Client: What chemical problem does this site on the Pseudomonas DUF3077 domain-containing protein pose?

Consultant: It is mostly helical, and mixes greasy side chains with small polar and charged ones. A binder has to cover the greasy parts without burying a charge that has no partner. All structures and gains or losses in binding here are computed, and none is confirmed by measurement.

Client: The target is: MNRLTAVTRQESFAGRADAPLLSVNAGVPVTDALEHASCLLASVKYLAGAMGHEMLSADEGAFTIQYLTDMAKALVDAAAMGCQAHGRGERHGQDS

The starting nanobody is: QVQLVESGGGLVQAGGSLRLSCAASGINIRYYQMGWYRQAPGKERELVAGIVGLPGIAYYADSVKGRFTISRDNAKNTVYLQMNSLKPEDTAVYYCAATSALRDSLEYWGQGTQVTVSS

Predicted structure:
Amino acid sequence: MNRLTAVTRQESFAGRADAPLLSVNAGVPVTDALEHASCLLASVKYLAGAMGHEMLSADEGAFTIQYLTDMAKALVDAAAMGCQAHGRGERHGQDS
Amino acid sequence: QVQLVESGGGLVQAGGSLRLSCAASGINIRYYQMGWYRQAPGKERELVAGIVGLPGIAYYADSVKGRFTISRDNAKNTVYLQMNSLKPEDTAVYYCAATSALRDSLEYWGQGTQVTVSS
Repeated sequence: MNRLTAVTRQESFAGRADAPLLSVNAGVPVTDALEHASCLLASVKYLAGAMGHEMLSADEGAFTIQYLTDMAKALVDAAAMGCQAHGRGERHGQDS
Repeated sequence: QVQLVESGGGLVQAGGSLRLSCAASGINIRYYQMGWYRQAPGKERELVAGIVGLPGIAYYADSVKGRFTISRDNAKNTVYLQMNSLKPEDTAVYYCAATSALRDSLEYWGQGTQVTVSS
């Protein structure tokens, strides 16, 4: 039995909406993308906790949390779109 | 097999400095929250400094801010704690810890290294 693994679709993020600076690569196994997203969200959890205990200032933490969340969201979106394409029998993303 | 090995502890006079190292194997520290904890006799273990896996942001207990610096070398898979301006109240066993980002219930701890600061 051999089943194809869902893979990510390209997902742009960071920077201006019309000129993003970064993207999630297409073709990455969805599980790998979701594991990375989980790691980024764990960082967010620890940084937020540190801010709540005054171990990290708002100036030091807030933009970092925003950036990490943007990255994690892009990975989740790329994985979700990949799962949708996989369910429809698509290997290549239809949108870039 | 995950292993964290601390080194660099010892006896130092007040005002002095020490650098602790935590060499990790079996994990990639880039993807773990790494922390230094300490426990003085008769006291609870406390977090001293932590560093998140990405993008490597550090945070500190108030008692050590400005004196201690946590850092890491991803190529050597090693976390450091630079301790400057040491005080007798910094005397404790210092432990390195790693917490899995994927499963928060998985924690790994080193054996600890003694730091003793004499007046």

Numbering runs sequentially along each chain, with no antibody scheme. Are the binder changes L54I and P55V in CDR2, with T99R in CDR3, harmful or helpful?

Consultant: Harmful, the prediction says. Neither the start nor this candidate has a reliable placement on the target, so no contacts explain it. The start remains the parent sequence, the best so far, on which each candidate is built.

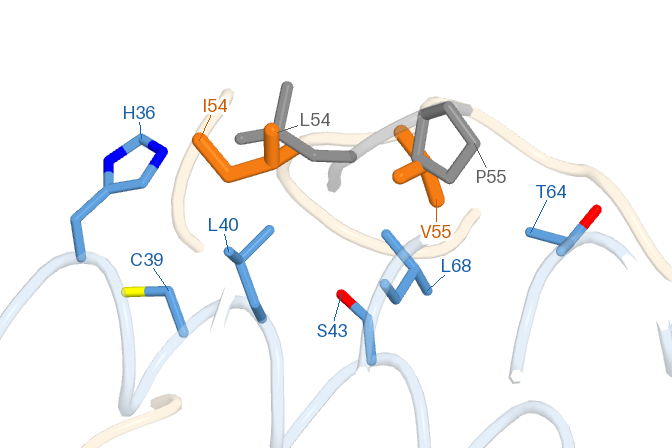
Binder changes L54I and P55V near target C39, L40, T64 and L68, with old side chains gray, new ones orange and target residues blue. In every panel, a dashed line is a polar contact in that particular model; some don't hold up in repeat predictions, and the text doesn't count them.

Client: Explain what G53M, L54M and P55V do to binding.

Consultant: They enhance predicted binding, and all three carry forward. A credible pose appears, with binder M54 against target C39 and L40, and binder V55 against target T64 and L68. Binder M53 has no consistent partner. Flexible methionine and compact valine plausibly suit this largely nonpolar patch.

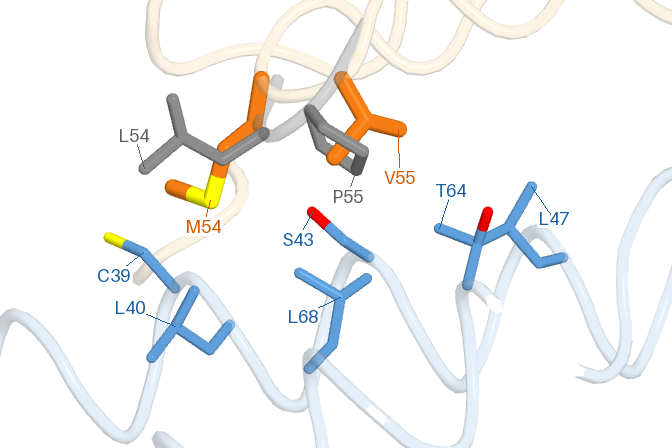
L54M and P55V with target C39, L40, T64 and L68.

Client: M54I, V55P and, in CDR3, L102F: keep or toss?

Consultant: Toss; modelled binding worsens. The pose becomes uncertain, and with it the two CDR2 contacts and binder L102's contact with target E35. Branched isoleucine and rigid proline may fit the loop poorly, but the three effects can't be separated.

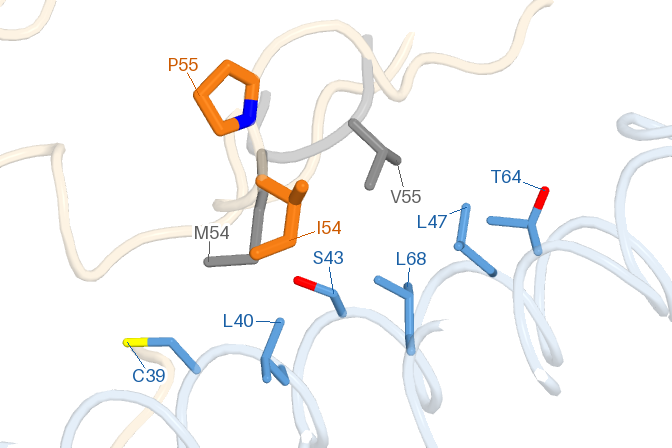
M54I and V55P with target C39, L40, T64 and L68.

Client: Do V52R, V55F and A101F compromise binding relative to the parent sequence?

Consultant: Yes, severely in the prediction, and no dependable pose remains. In the parent, binder V52 rests on target S43 and L47, V55 on target T64 and L68, and A101 on target C39. All three replacements are much larger, and one adds a charge, so crowding is a reasonable guess.

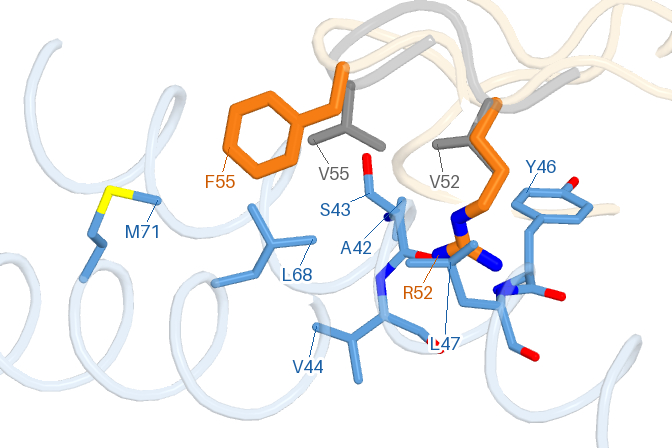
V55F and V52R, laid onto the parent's pose, with target S43, L47 and L68.

Client: Are M53G and M54L harmful or helpful?

Consultant: Harmful, by computation. Binder M53 has no regular contact to lose, but M54 covers target C39 and L40, and the candidate no longer docks convincingly. It amounts to the start plus P55V, so that valine alone appears unable to establish the pose.

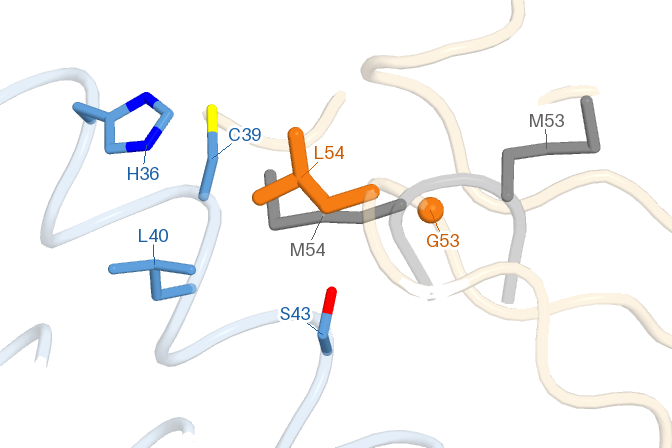
M54L and M53G with target H36, C39, L40 and S43.

Client: What do V55H and D104I do to binding?

Consultant: They are expected to impair it greatly, and the placement turns unreliable. Histidine puts a polar ring where valine meets target T64 and L68. Isoleucine cannot form the salt bridge between binder D104, in CDR3, and target K45. Either could be costly.

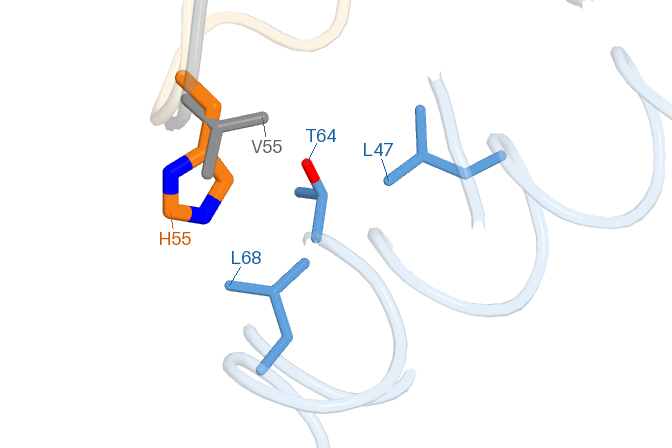
V55H with target L47, T64 and L68.

Client: V52W, M54W and V55T: keep or toss?

Consultant: Toss; predicted binding falls sharply, with no clear pose. Two tryptophans may be too bulky for the spaces by target S43 and L47, and by C39 and L40. Threonine keeps valine's shape but brings a hydroxyl toward target L68.

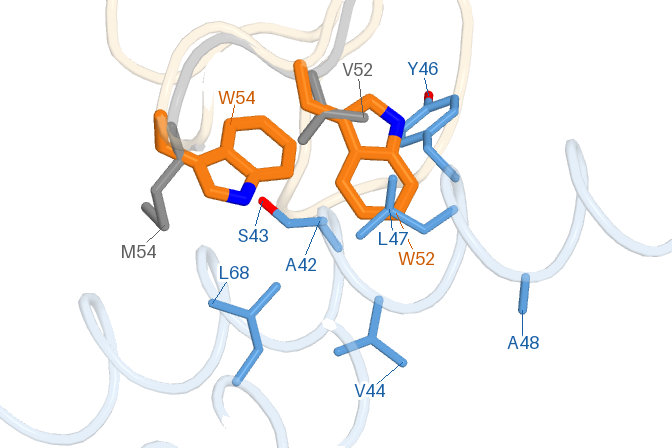
M54W and V52W, laid onto the parent's pose, with target S43, Y46, L47 and L68.

Client: Do M54L and V55P compromise binding?

Consultant: Yes, the model says they do. The pose is again in doubt once the residues covering target C39, L40, T64 and L68 are replaced. This is the start plus G53M, so that methionine alone also seems insufficient.

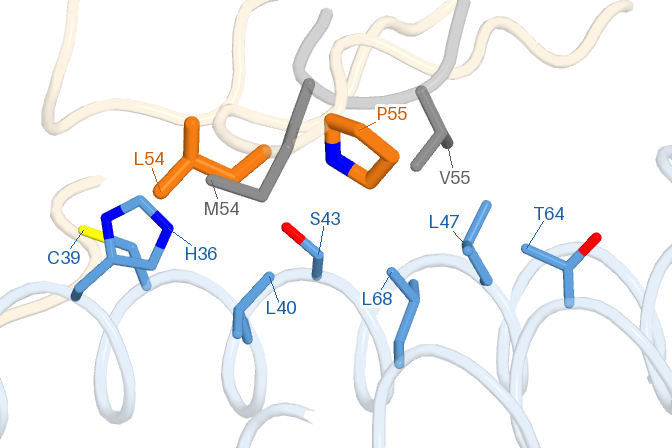
M54L and V55P with target C39, L40, T64 and L68.

Client: Are Y31R in CDR1, L102F and D104E harmful or helpful?

Consultant: Helpful, in the prediction, and this becomes the parent sequence. Binder Y31 has no stable partner, whereas R31 forms a salt bridge with target E35. Binder F102 extends leucine's contact with E35 to target S38, and the longer E104 keeps the bridge to target K45.

Elsewhere, binder M53 settles against target A42 and Y46 and gains a backbone hydrogen bond to S43. Binder M54, V55 and T99 lose their packing with target L40, T64 and Y46, respectively. Charge pairing and broader coverage probably outweigh those losses, though no change is isolated.

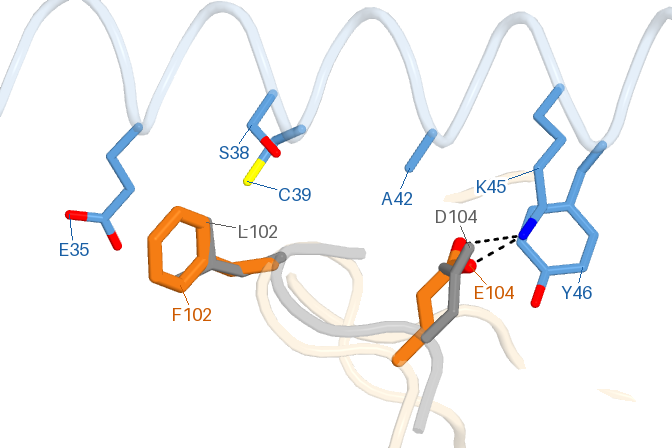
L102F and D104E with target E35, S38 and K45.

Client: Explain the effect of V52I, M53I and A101V.

Consultant: They strongly impair modelled binding, leaving no trustworthy pose. The parent residues lie against target C39, A42, S43, Y46 and L47. The replacements are all nonpolar, so the trouble may be shape: extra bulk at binder 52 and 101, and branching near the backbone at 53 and 101.

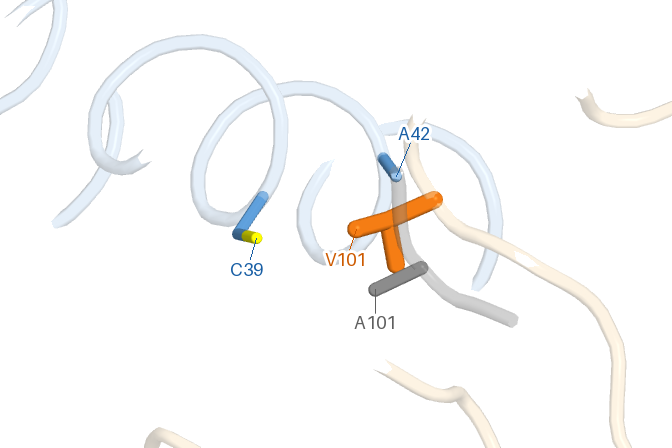
A101V with target C39 and A42.

Client: F102L and E104R: keep or toss?

Consultant: Toss; computed binding is far worse and the pose is unresolved. Leucine offers target E35 and S38 less surface than phenylalanine. It does dock in an earlier parent, though, so I suspect the arginine more, since it turns the attraction to target K45 into likely repulsion.

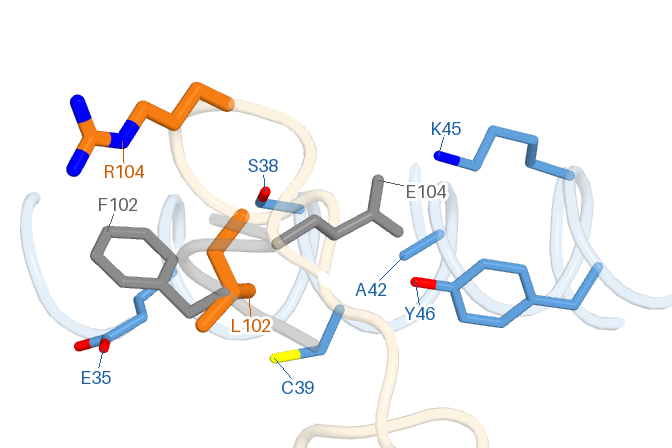
F102L and E104R with target E35, S38 and K45.

Client: Do V52I, Y59L and F102R compromise binding?

Consultant: Yes, by a wide predicted margin, with no firm placement. They alter three contacts at once: binder V52 on target S43 and L47, binder Y59 in CDR2 on target A50, M55 and L56, and binder F102 on target E35 and S38. Arginine might be expected to suit E35, but it doesn't rescue this combination.

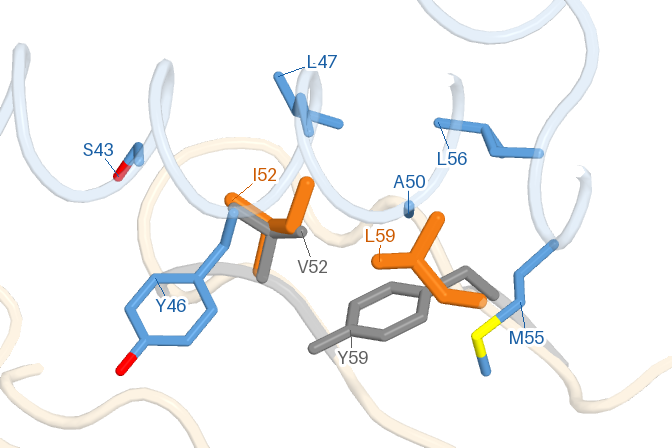
Y59L and V52I, laid onto the parent's pose, with target L47, A50, M55 and L56.

Client: Are Q33S in CDR1 and F102N harmful or helpful?

Consultant: Harmful, as modelled, although the pose holds. Binder S33 still meets target Y46, as glutamine does, but N102 loses target E35 and only grazes S38. Binder M53 loses its packing and hydrogen bond, while M54 regains target L40 and T99 regains target Y46. That undoes much of the earlier shift, suggesting that the ring at 102 helps set the binder's position.

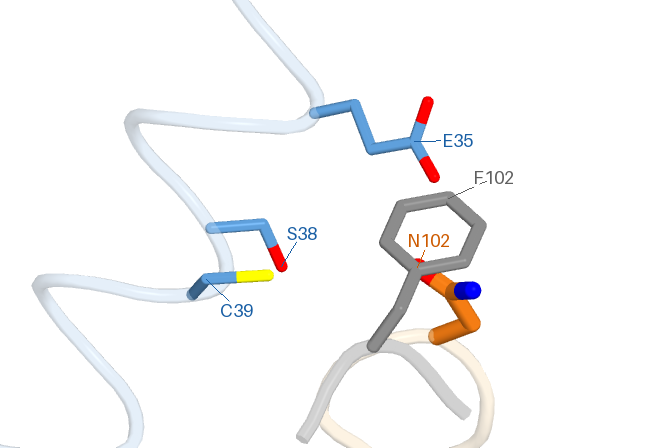
F102N with target E35, S38 and C39.

Client: What do M53A and T99V do to binding?

Consultant: They enhance it in the prediction, and both enter the parent sequence. Binder A53 gives up methionine's packing on target A42 and Y46 but keeps the backbone hydrogen bond to S43, so the long side chain seems dispensable. Binder V99 just brushes target Y46, as threonine does. The contacts don't explain the gain.

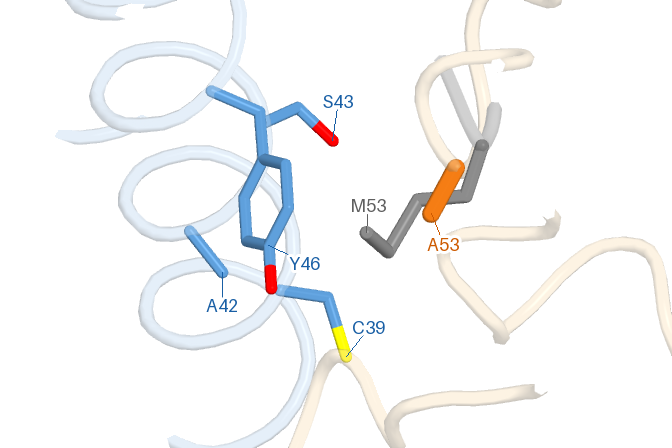
M53A with target A42, S43 and Y46.

Client: A58V, A101F and F102M: keep or toss?

Consultant: Toss; expected binding drops steeply and the docking becomes uncertain. Binder A58, in CDR2, only skims target L56, while A101 sits on target C39 and F102 on target E35 and S38. Every candidate enlarging 101 so far fares badly, which suggests little room there, although each carries other changes.

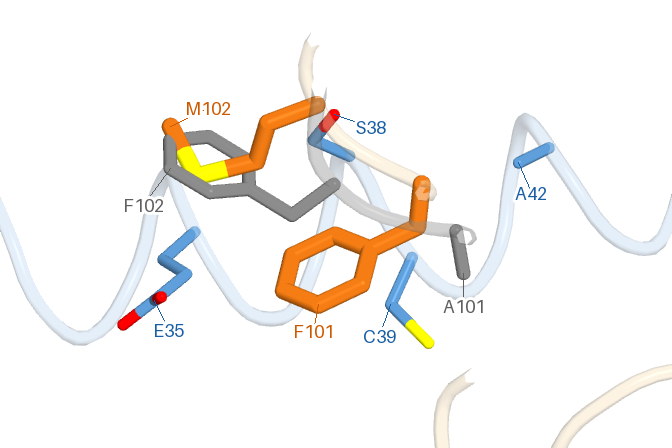
A101F and F102M with target E35, S38, C39 and A42.

Client: Do Y59F and E104R compromise binding?

Consultant: Yes, heavily by computation, and no pose is well supported. Phenylalanine keeps the ring that lies on target A50 and M55, dropping only a hydroxyl. Reversing the charge opposite target K45 is again the likelier cause.

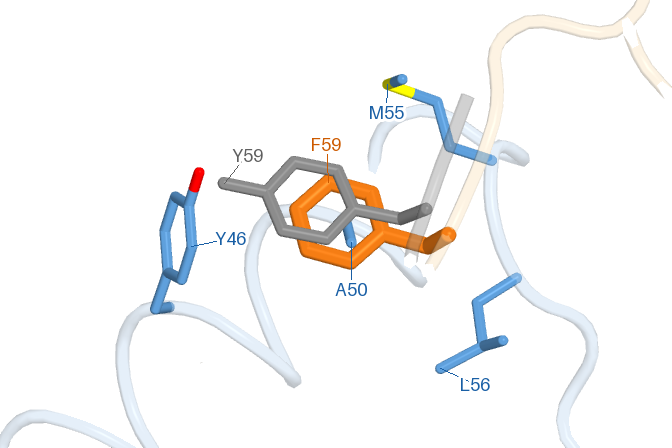
Y59F with target Y46, A50, M55 and L56.

Client: Are R31Y and Q33H harmful or helpful?

Consultant: Very harmful, the model suggests, with no settled pose. Tyrosine removes the salt bridge to target E35, and histidine replaces the flexible glutamine on target Y46 with a stiff ring. The result fits a useful role for binder R31 without isolating it.

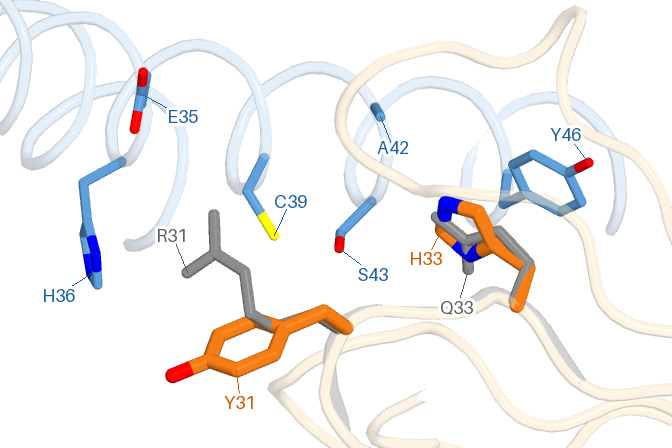
Q33H and R31Y with target E35, C39 and Y46.

Client: Explain how Y59L and V99A affect binding.

Consultant: They impair predicted binding, though the candidate still docks. Binder L59 keeps target A50 and reaches Y46 and L56, but loses target M55. Binder A99 loses valine's faint touch on Y46. Binder I57 also leaves target L56, and framework K65 leaves target M55. Tyrosine may hold this target loop better than leucine can.

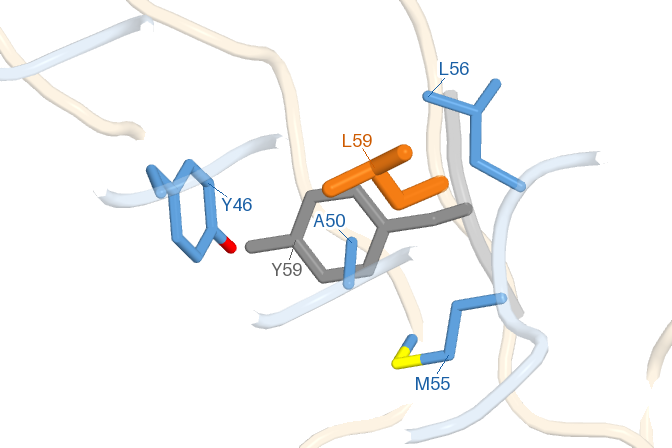
Y59L with target Y46, A50, M55 and L56.

Client: I29L in CDR1 and I57T in CDR2: keep or toss?

Consultant: Keep; modelled binding improves. Binder 29 has no lasting target contact either way. The smaller T57 retains target L47 and L56 but releases T64, which binder V55 picks up again. The loop may sit more comfortably, though an indirect effect of L29 is also possible.

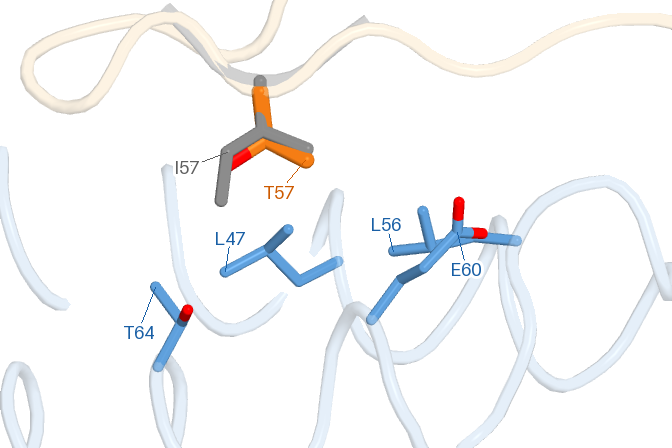
I57T with target L47, L56, E60 and T64.

Client: Which design is best overall?

Consultant: That one, which carries I29L, Y31R, G53A, L54M, P55V, I57T, T99V, L102F and D104E. It is predicted to bind far better than the start, with moderate confidence in the interface.

Its sequence is: QVQLVESGGGLVQAGGSLRLSCAASGINLRRYQMGWYRQAPGKERELVAGIVAMVGTAYYADSVKGRFTISRDNAKNTVYLQMNSLKPEDTAVYYCAAVSAFRESLEYWGQGTQVTVSS

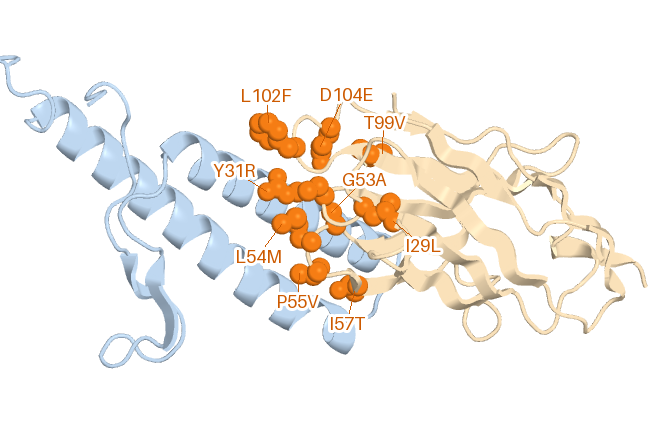
The whole final complex, with the target pale blue, the binder pale orange and side chains that differ from the start as orange spheres.

Client: What does this target want from a binder?

Consultant: The predictions favor a closely fitted, mostly nonpolar CDR2: V52 on target S43, Y46 and L47, flexible M54 on C39 and L40, and compact V55 on T64 and L68. A small residue suffices for binder 53's backbone hydrogen bond to target S43. Binder T57 and aromatic Y59 cover target L47, A50, M55 and L56, and binder Q33 meets target Y46.

The framework contributes too. Binder L47, Y60 and K65 engage target M55, and K65 hydrogen-bonds to the backbone of target E54, though binder D62 lies close to that glutamate's like charge.

At the other end, the predictions favor positive R31 opposite target E35, acidic E104 opposite target K45, small A101 on target C39 and a ring at 102 across target E35 and S38. They disfavor extra bulk at binder 52 and 101, rings at 54 and 55, and loss of either salt bridge. Because every candidate combines changes, these preferences are inferred from groups of them.